# Shaping a nanobody against a bacterial thioesterase domain

An arginine stood out on one strand of the target, a bacterial thioesterase domain-containing protein, where the starting nanobody surrounded it with acidic side chains and a valine.

Target sequence: MKRSPKTRFKKNDIDKQEYNDSIEAHHEYFVRIYYEDTDSAGIVYYANYLKFVERARTEMMRSLKLTHSELRKKYNIFFAVRNCSIDYLSPAKIDDGLLIRSWVKRILGASLLIDHKIFLEDKCLVNVSLRLAVMNINRKPVRLPDNLRKLFLDLNA

Starting nanobody: QVQLVESGGGSVQAGGSLRLSCAASGSGFEIVSMGWYRQAPGKQRELVAAIFDDGDTVYADFVKGRFTISRDNAKNTVYLQMNSLKPEDTAVYYCKALIEYRSDNYGNYAYWGQGTQVTVSS

Here is the predicted structure of the unmutated complex.
């Protein structure tokens, strides 16, 4: 089943080399596909990928000690998805084990840009780009706190 | 490939000023953020200041208003104006840039300059 694009002309290891030399994902999250995730065509219903990346994003924040409650209590903020762009490259199906790789790409005033890539083994199935708005309890956009800006800056070694 | 070139280091007496520059060279990329870190002998490297592509800045607590980071987007250059220098500011100062390649779907790439020595004497 697995087909790796490892072999190419003189650049047989370019993707592998770039992968080894590039910034690792800020977080990885595993998802197993069950019947409940699929539609009548036998593949993952397209909207469920949003649920998978939401879990992945939540666990990335948890690993940084930034649970939803910590953000509210300590920083008086929460995140809301302002924009989401999804590119469905290949389908996933029952029993597939998916790896979701996540990065904080940019910090823009009162928002964060986050990328998620969903893999089956070495094959990227779905690309997701999100803009998260930083909101206060009065539902107004606010600047990301300095401590969080510093924290996200340091995710890139 | 991106290269970072720092300049502006040197020796000054306490109370003096220095201005560090860091220029990013190369093509096919956007600068997500640039900043300065420093490392004194026997100490860990620490953030001094950073500027993001939205123009916002962060400073380490020890800066206390003495340093100002700024950026010239046309030249892909970041500056650190260091005023009221103290002997404890003596360190090697490193430029760091976070780069997004226009044709790359991966995360951001971190690049470091070679470092420039700043020495502040009493």
């Amino acid at each position: 089943m697995k087909r790796s694009p490892k072999t190419r002309f003189k650049k047989n290891d370019i993707d592998k080399q770039e992968y080894n030399d590039s910034i690792e994902a800020h977080h990885e999250y595993f998802v197993r596909i069950y019947y409940e995730d699929t539609d009548s065509a036998g593949i993952v219903y397209y909207a469920n990928y949003l649920k998978f990346v939401e879990r992945a994003r939540t666990e990335m924040m948890r690993s940084l000690k930034l649970t939803h409650s910590e953000l509210r209590k300590k920083y008086n903020i929460f995140f809301a998805v302002r924009n989401c762009s999804i590119d469905y490259l290949s389908p996933a199906k029952i029993d597939d084990g998916l790896l979701i790789r996540s990065w904080v790409k940019r910090i823009l005033g009162a928002s964060l840009l986050i990328d998620h890539k969903i893999f089956l083994e070495d094959k990227c199935l779905v690309n997701v780009s999100l803009r998260l708005a930083v909101m206060n309890i009065n539902r107004k956009p606010v600047r990301l706190p300095d401590n969080l800006r510093k924290l996200f800056l340091d995710l890139n070694a | 490939q991106v290269q970072l070139v720092e300049s502006g280091g040197g020796s000054v007496q306490a109370g003096g000023s220095l201005r560090l520059s860091c220029a990013a060279s190369g093509s096919g990329f956007e600068i997500v953020s640039m900043g300065w870190y420093r490392q004194a002998p026997g100490k860990q490297r620490e953030l001094v200041a950073a500027i993001f592509d939205d123009g916002d800045t962060v400073y380490a607590d020890f800066v206390k208003g003495r340093f100002t980071i700024s950026r010239d987007n046309a030249k892909n250059t970041v500056y650190l104006q260091m005023n009221s220098l103290k002997p404890e500011d003596t360190a090697v100062y490193y430029c760091k840039a976070l780069i997004e390649y226009r044709s790359d779907n991966y995360g951001n790439y971190a690049y470091w300059g070679q470092g420039t020595q700043v020495t502040v004497s009493s």

That residue, target Arg106, formed salt bridges with binder Glu30, Asp53 and Glu100 and lay against binder Val32. Nearby, the binder's CDR2 loop and framework covered a target helix bearing Arg149, Lys150 and Leu153. Numbering runs sequentially along each chain and follows no antibody scheme.

Every complex here was modelled, and every binding outcome is a prediction drawn from those models. Each design was built on, and compared with, the best one so far, called the parent.

## Design 1: Ser33 to Ala

The Ser33 to Ala variant seemingly had higher affinity than the parent, by prediction. Both side chains, in CDR1, only grazed target Leu153. Around them, binder Lys96 gained a hydrogen bond to that leucine's backbone, Leu98 settled against it, and Ala110 met target Asn156, although Phe52 left target Ile107. A methyl may suit this greasy neighbourhood better than a hydroxyl. Ala33 was carried forward.

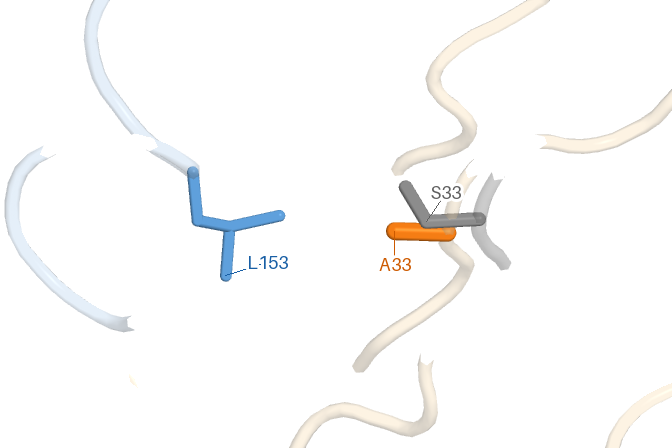
Ser33 to Ala beside target Leu153, with the old side chain gray, the new one orange and target residues blue. Only one of the repeated predictions is pictured each time, with dashes for its possible hydrogen bonds; a bond that most other predictions lack is treated as absent in the text.

## Design 2: Lys96 to Gln

Applied to this binder, Lys96 to Gln was predicted to be severely detrimental to binding. At the base of CDR3, the lysine had donated hydrogen bonds to the backbone of target Leu153 and Asn156. The variant could not be placed reliably, perhaps because shorter, neutral glutamine cannot make the same connections.

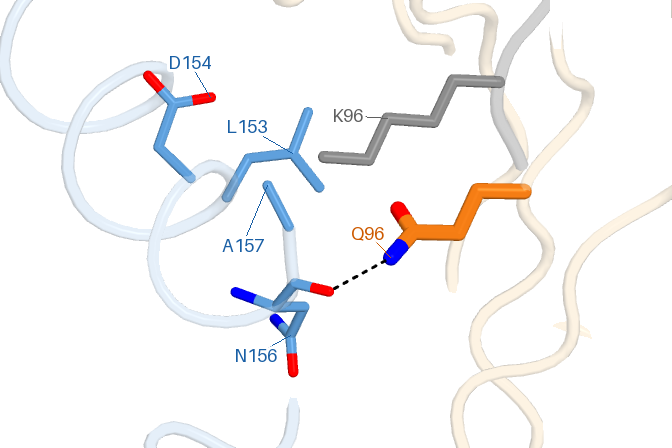
Lys96 to Gln near target Leu153 and Asn156.

## Design 3: Tyr106 to Leu

Should the binder carry Tyr106 to Leu, its affinity was expected to hold roughly steady. This CDR3 tyrosine had rested on target Lys117 and Asn127. Leucine kept the lysine contact and added a backbone hydrogen bond to target Trp103, suggesting that the ring was dispensable. The parent kept tyrosine.

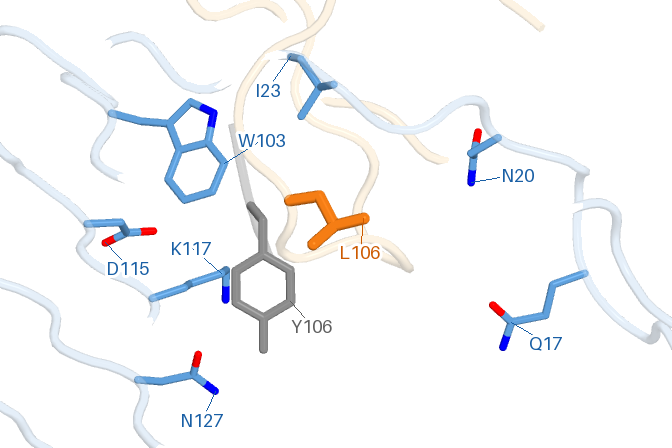
Tyr106 to Leu among target Trp103, Lys117 and Asn127.

## Design 4: Tyr111 to Asp

With Tyr111 to Asp in place, predicted binding was far weaker than the parent's. This tyrosine, at the end of CDR3, had no stable target contact, and the variant gave no dependable complex. The contacts do not explain the loss, though the ring might support the loop's shape.

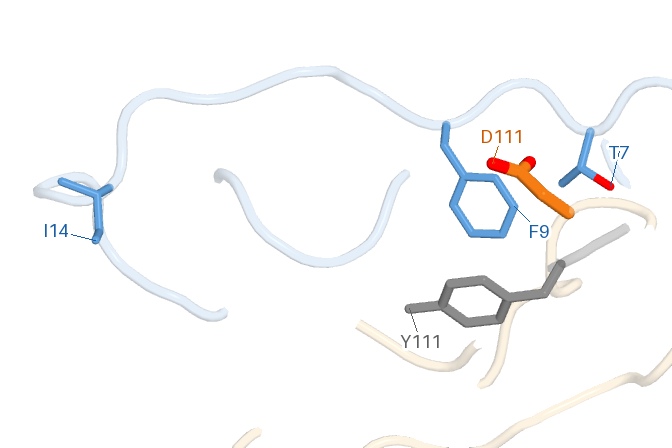
Tyr111 to Asp with target Thr7, Phe9 and Ile14.

## Design 5: Leu98 to Thr and Gly107 to Leu

The variant combining Leu98 to Thr and Gly107 to Leu had far lower computed affinity than the parent. In CDR3, Leu98 had pressed against target Leu153 and Asn156, while Gly107 had skimmed target Trp103 and Asp115. No convincing arrangement emerged. Lost hydrophobic packing, crowding at the glycine, or both could be responsible.

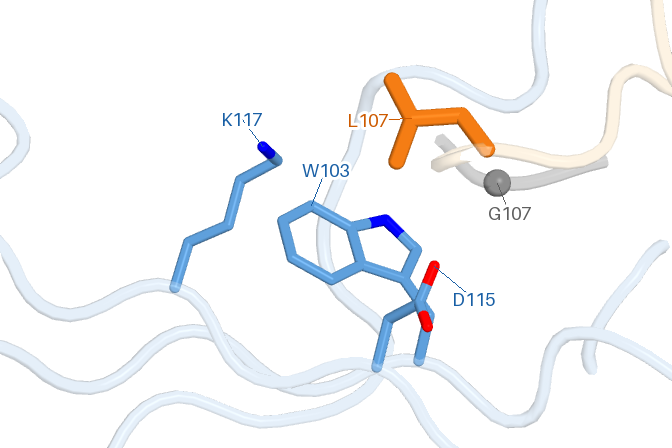
Gly107 to Leu near target Trp103, Asp115 and Lys117.

## Design 6: Asp53 to Trp and Gly107 to Trp

Applied together, Asp53 to Trp and Gly107 to Trp were predicted to harm binding. Binder Trp53 still leaned on target Arg106 but could not form the aspartate's salt bridge. Binder Trp107 reached target Ile23 and Trp103, and the nanobody shifted. The added packing apparently failed to compensate, though neither mutation was tested alone.

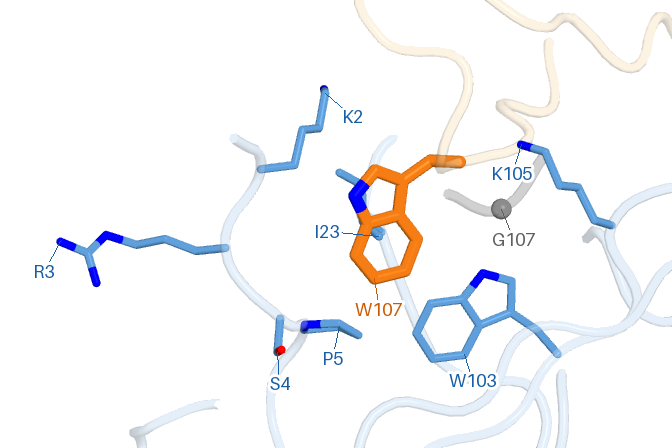
Gly107 to Trp near target Ile23, Trp103 and Lys105.

## Design 7: Phe52 to Lys and Tyr111 to Val

Should the binder carry Phe52 to Lys and Tyr111 to Val, its affinity was expected to fall steeply. In CDR2, Phe52 had covered target Arg149 and Leu153, whereas Tyr111 had no lasting partner. The variant's placement was uncertain. Lysine would bring positive charge beside an arginine, but replacing Tyr111 had already been costly alone, so either could be to blame.

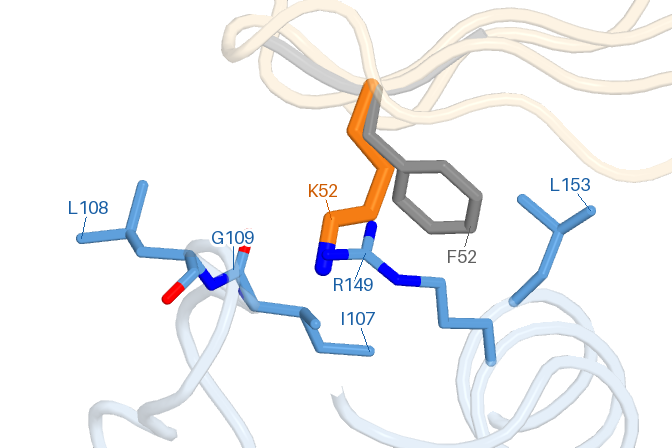
Phe52 to Lys, laid onto the parent's pose, near target Arg149 and Leu153.

## Design 8: Asp54 to Lys

With Asp54 to Lys in place, modelled binding was weaker than the parent's. This CDR2 aspartate had paired with target Arg149 and hydrogen-bonded to the backbone of target Gly109. Lysine traded both for contact with target Leu108, and binder Asp56 stopped packing against target Arg143. A positive charge probably sits poorly near these arginines.

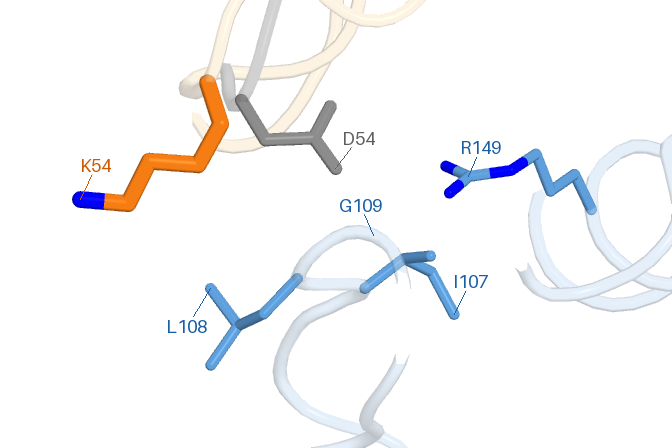
Asp54 to Lys beside target Leu108, Gly109 and Arg149.

## Design 9: Val32 to Gln

The Val32 to Gln variant appeared in the models to have lower affinity than the parent. Glutamine preserved this CDR1 position's packing against target Arg106 and even added a hydrogen bond to it, while binder Phe52 regained target Ile107. These gains leave the decline unexplained, and show that an extra hydrogen bond need not help.

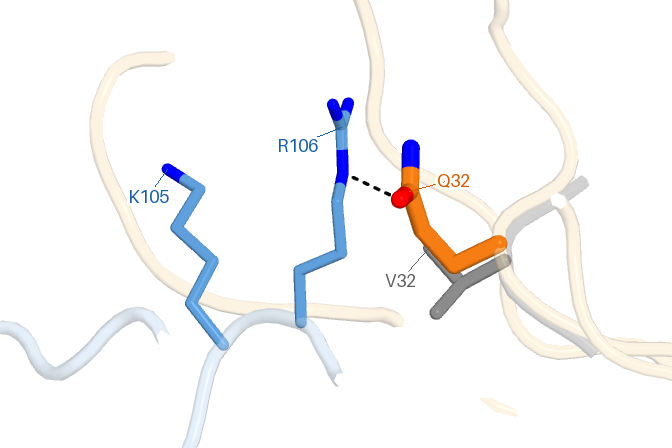
Val32 to Gln beside target Lys105 and Arg106.

## Design 10: Tyr106 to Arg

Applied to this binder, Tyr106 to Arg was predicted to be about neutral for binding. The ring's packing against target Lys117 and Asn127 gave way to glancing contacts, including target Ile23, Trp103 and Lys117. Binder Glu100 also lost its packing against target Lys105. The position again seemed tolerant, and the parent was retained.

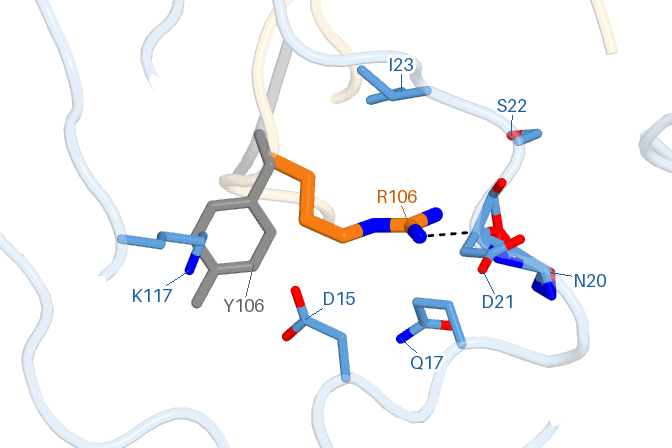
Tyr106 to Arg near target Asp21, Ile23 and Lys117.

## Design 11: Tyr59 to Arg and Asn105 to Leu

Should the binder carry Tyr59 to Arg and Asn105 to Leu, its affinity was expected to change little. Binder position 59 bonded to target Lys150 through its own backbone, a link that arginine preserved. In CDR3, leucine lost the asparagine's backbone hydrogen bond to target Lys105 and merely brushed the surface. Neither mutation was kept.

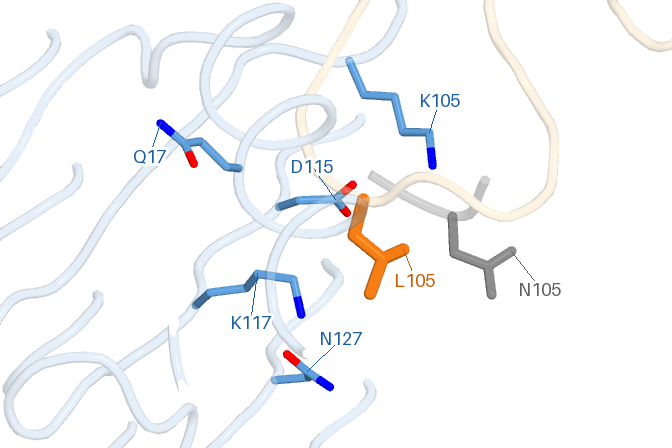
Asn105 to Leu near target Lys105, Asp115 and Lys117.

## Design 12: Glu100 to Ile and Ser103 to Arg

With Glu100 to Ile and Ser103 to Arg in CDR3, predicted binding was stronger than the parent's. Isoleucine gave up salt bridges to target Lys105 and Arg106 but stayed against the lysine, whose long hydrocarbon stem may suit a nonpolar partner. Binder Ser103 had grazed target Gln17, and arginine found no steady partner.

Elsewhere, target Asn156 gained a hydrogen bond from binder Asn108 while losing contacts with binder Lys96 and Leu98. Both mutations were carried forward, their contributions unseparated.

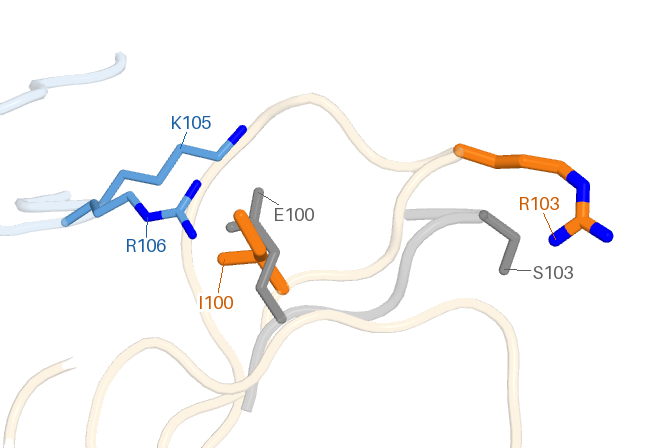
Glu100 to Ile and Ser103 to Arg, with target Lys105 and Arg106.

## Design 13: Phe52 to Ala and Tyr106 to Ser

The variant pairing Phe52 to Ala with Tyr106 to Ser had much lower predicted affinity than its parent. Binder Phe52 had lain against target Arg149, Phe152 and Leu153, and binder Tyr106 against target Lys117. No trustworthy complex resulted. Earlier tolerance at the tyrosine makes the missing phenyl ring the likelier, though unproven, cause.

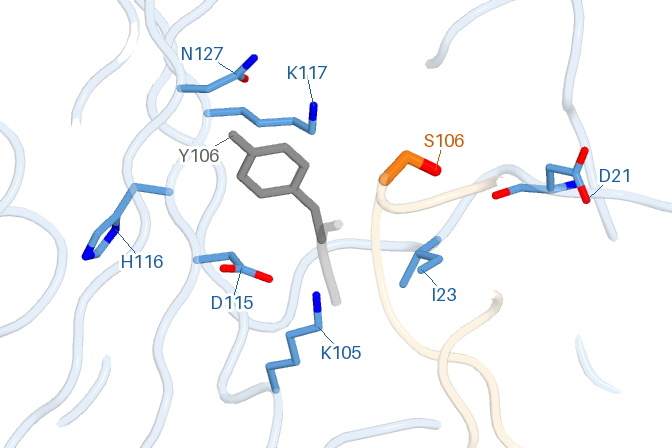
Tyr106 to Ser, laid onto the parent's pose, near target Ile23 and Lys117.

## Design 14: Asp54 to Asn and Tyr109 to Ile

Applied together, Asp54 to Asn and Tyr109 to Ile were predicted to benefit binding. Asparagine surrendered salt bridges to target Arg143 and Arg149 and only skimmed target Leu108 and Gly109. Isoleucine, like tyrosine, met target Ile23, a natural hydrophobic match.

Binder Asn105 and Tyr106 gained hydrogen bonds to target Lys105 and the Ile23 backbone, respectively, so a better-seated CDR3 may have outweighed the lost charge pairs. Both mutations were kept, with neither individually credited.

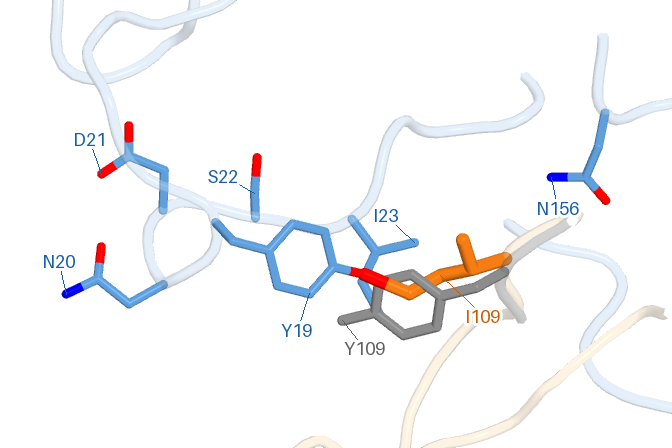
Tyr109 to Ile near target Ser22, Ile23 and Asn156.

## Design 15: Phe52 to Tyr

Should the binder carry Phe52 to Tyr, its affinity was expected to drop sharply. The phenyl ring had nestled among target Ile107, Arg149 and Leu153, and the variant could not be positioned with confidence. Tyrosine adds only a hydroxyl, suggesting a snug site with no room or partner for a polar group.

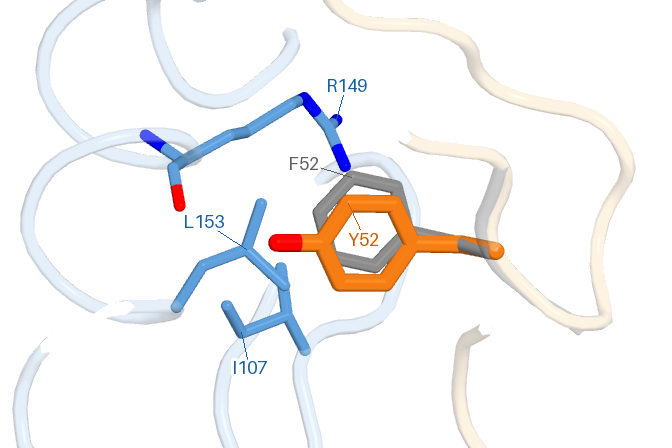
Phe52 to Tyr, laid onto the parent's pose, among target Ile107, Arg149 and Leu153.

## Design 16: Asp53 to Ser

With Asp53 to Ser in place, computed binding was weaker than the parent's. The salt bridge to target Arg106 dwindled to a faint contact, and binder Tyr106 let go of target Ile23. As with tryptophan here, removing the negative charge probably contributed.

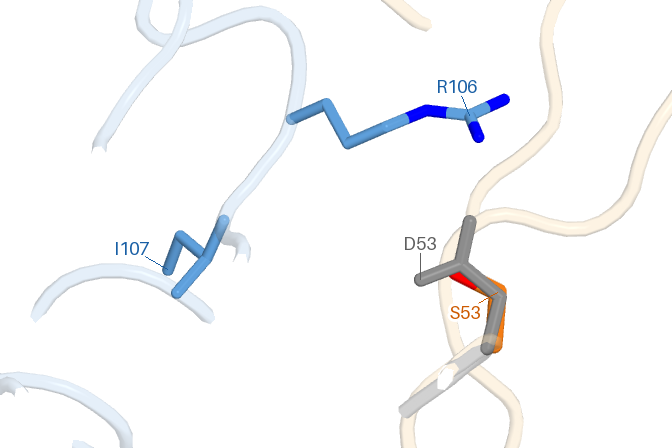
Asp53 to Ser beside target Arg106 and Ile107.

## Design 17: Val32 to Asp and Ile109 to Tyr

The variant with Val32 to Asp and Ile109 to Tyr seemed, by prediction, to have far lower affinity than the parent. Valine had rested on target Arg106 and isoleucine on target Ile23, but the new complex was too uncertain to interpret. Earlier parents had accommodated Tyr109, which casts suspicion on Asp32 without isolating it.

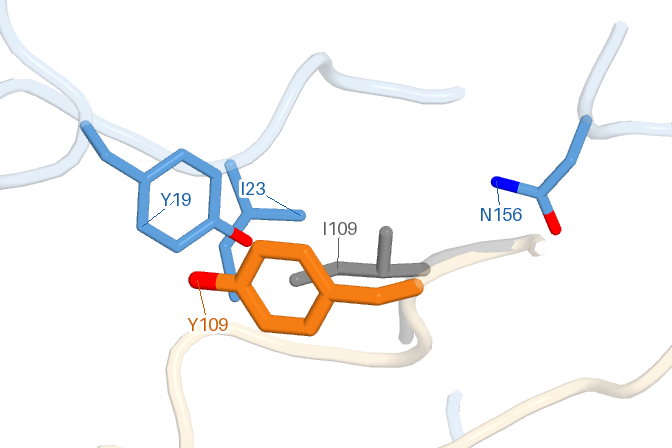
Ile109 to Tyr, laid onto the parent's pose, near target Tyr19, Ile23 and Asn156.

## Design 18: Asn108 to Tyr

Applied to this binder, Asn108 to Tyr was predicted to be highly detrimental to binding. This CDR3 asparagine had hydrogen-bonded to the backbone of target Val104 and Lys105, and also to target Asn156. The variant found no reliable fit, plausibly because a bulky ring cannot reproduce a compact amide's bridging bonds.

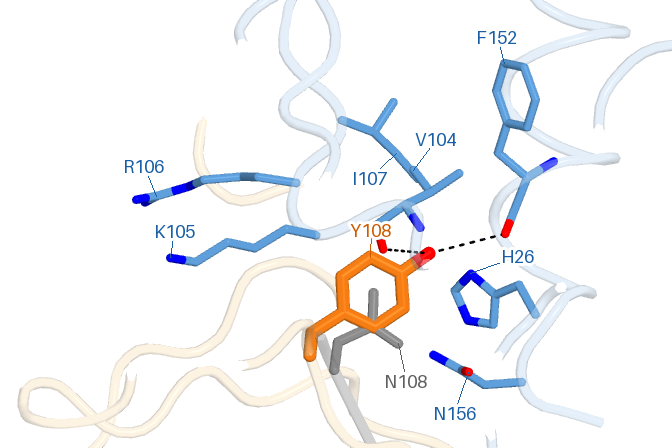
Asn108 to Tyr among target Val104, Lys105 and Asn156.

## The resulting nanobody

Design 14 was the best overall, with far better predicted binding than the start and a confidently modelled interface. It carried Ser33 to Ala, Asp54 to Asn, Glu100 to Ile, Ser103 to Arg and Tyr109 to Ile.

Final sequence: QVQLVESGGGSVQAGGSLRLSCAASGSGFEIVAMGWYRQAPGKQRELVAAIFDNGDTVYADFVKGRFTISRDNAKNTVYLQMNSLKPEDTAVYYCKALIIYRRDNYGNIAYWGQGTQVTVSS

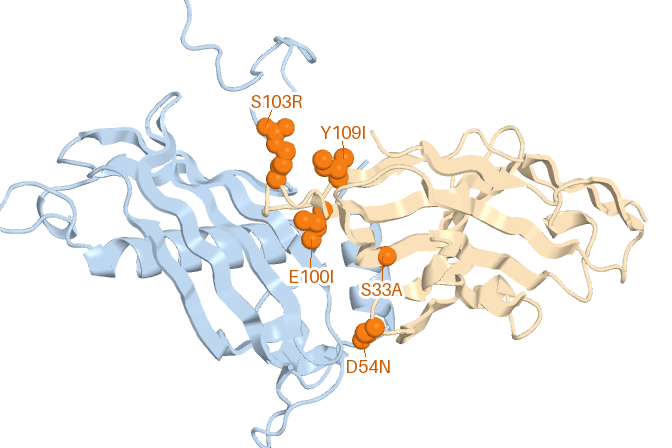
The whole final complex, with the target pale blue, the binder pale orange and side chains that differ from the start as orange spheres.

## What this target wants from a binder

Around target Leu153, the predictions favored binder Phe52 for nonpolar packing, a small Ala33, and Lys96 for backbone hydrogen bonding, probably supported by Leu98. At target Arg106, they favored an acidic Asp53 and a nonpolar Val32 on the binder. In CDR3, they favored the amide of Asn108 and retention of Tyr111. Binder Ile100 and Ile109 packed against target Lys105 and Ile23, though each arrived with a second mutation. Binder position 106 tolerated leucine or arginine.

On the binder, the predictions argued against even an added hydroxyl at 52, polar replacements at 32, loss of the acid at 53, and a ring at 108. Position 54 accepted neutral asparagine within a pair but suffered with lysine. Bulk at Gly107 remained suspect, having appeared only in unfavorable pairs.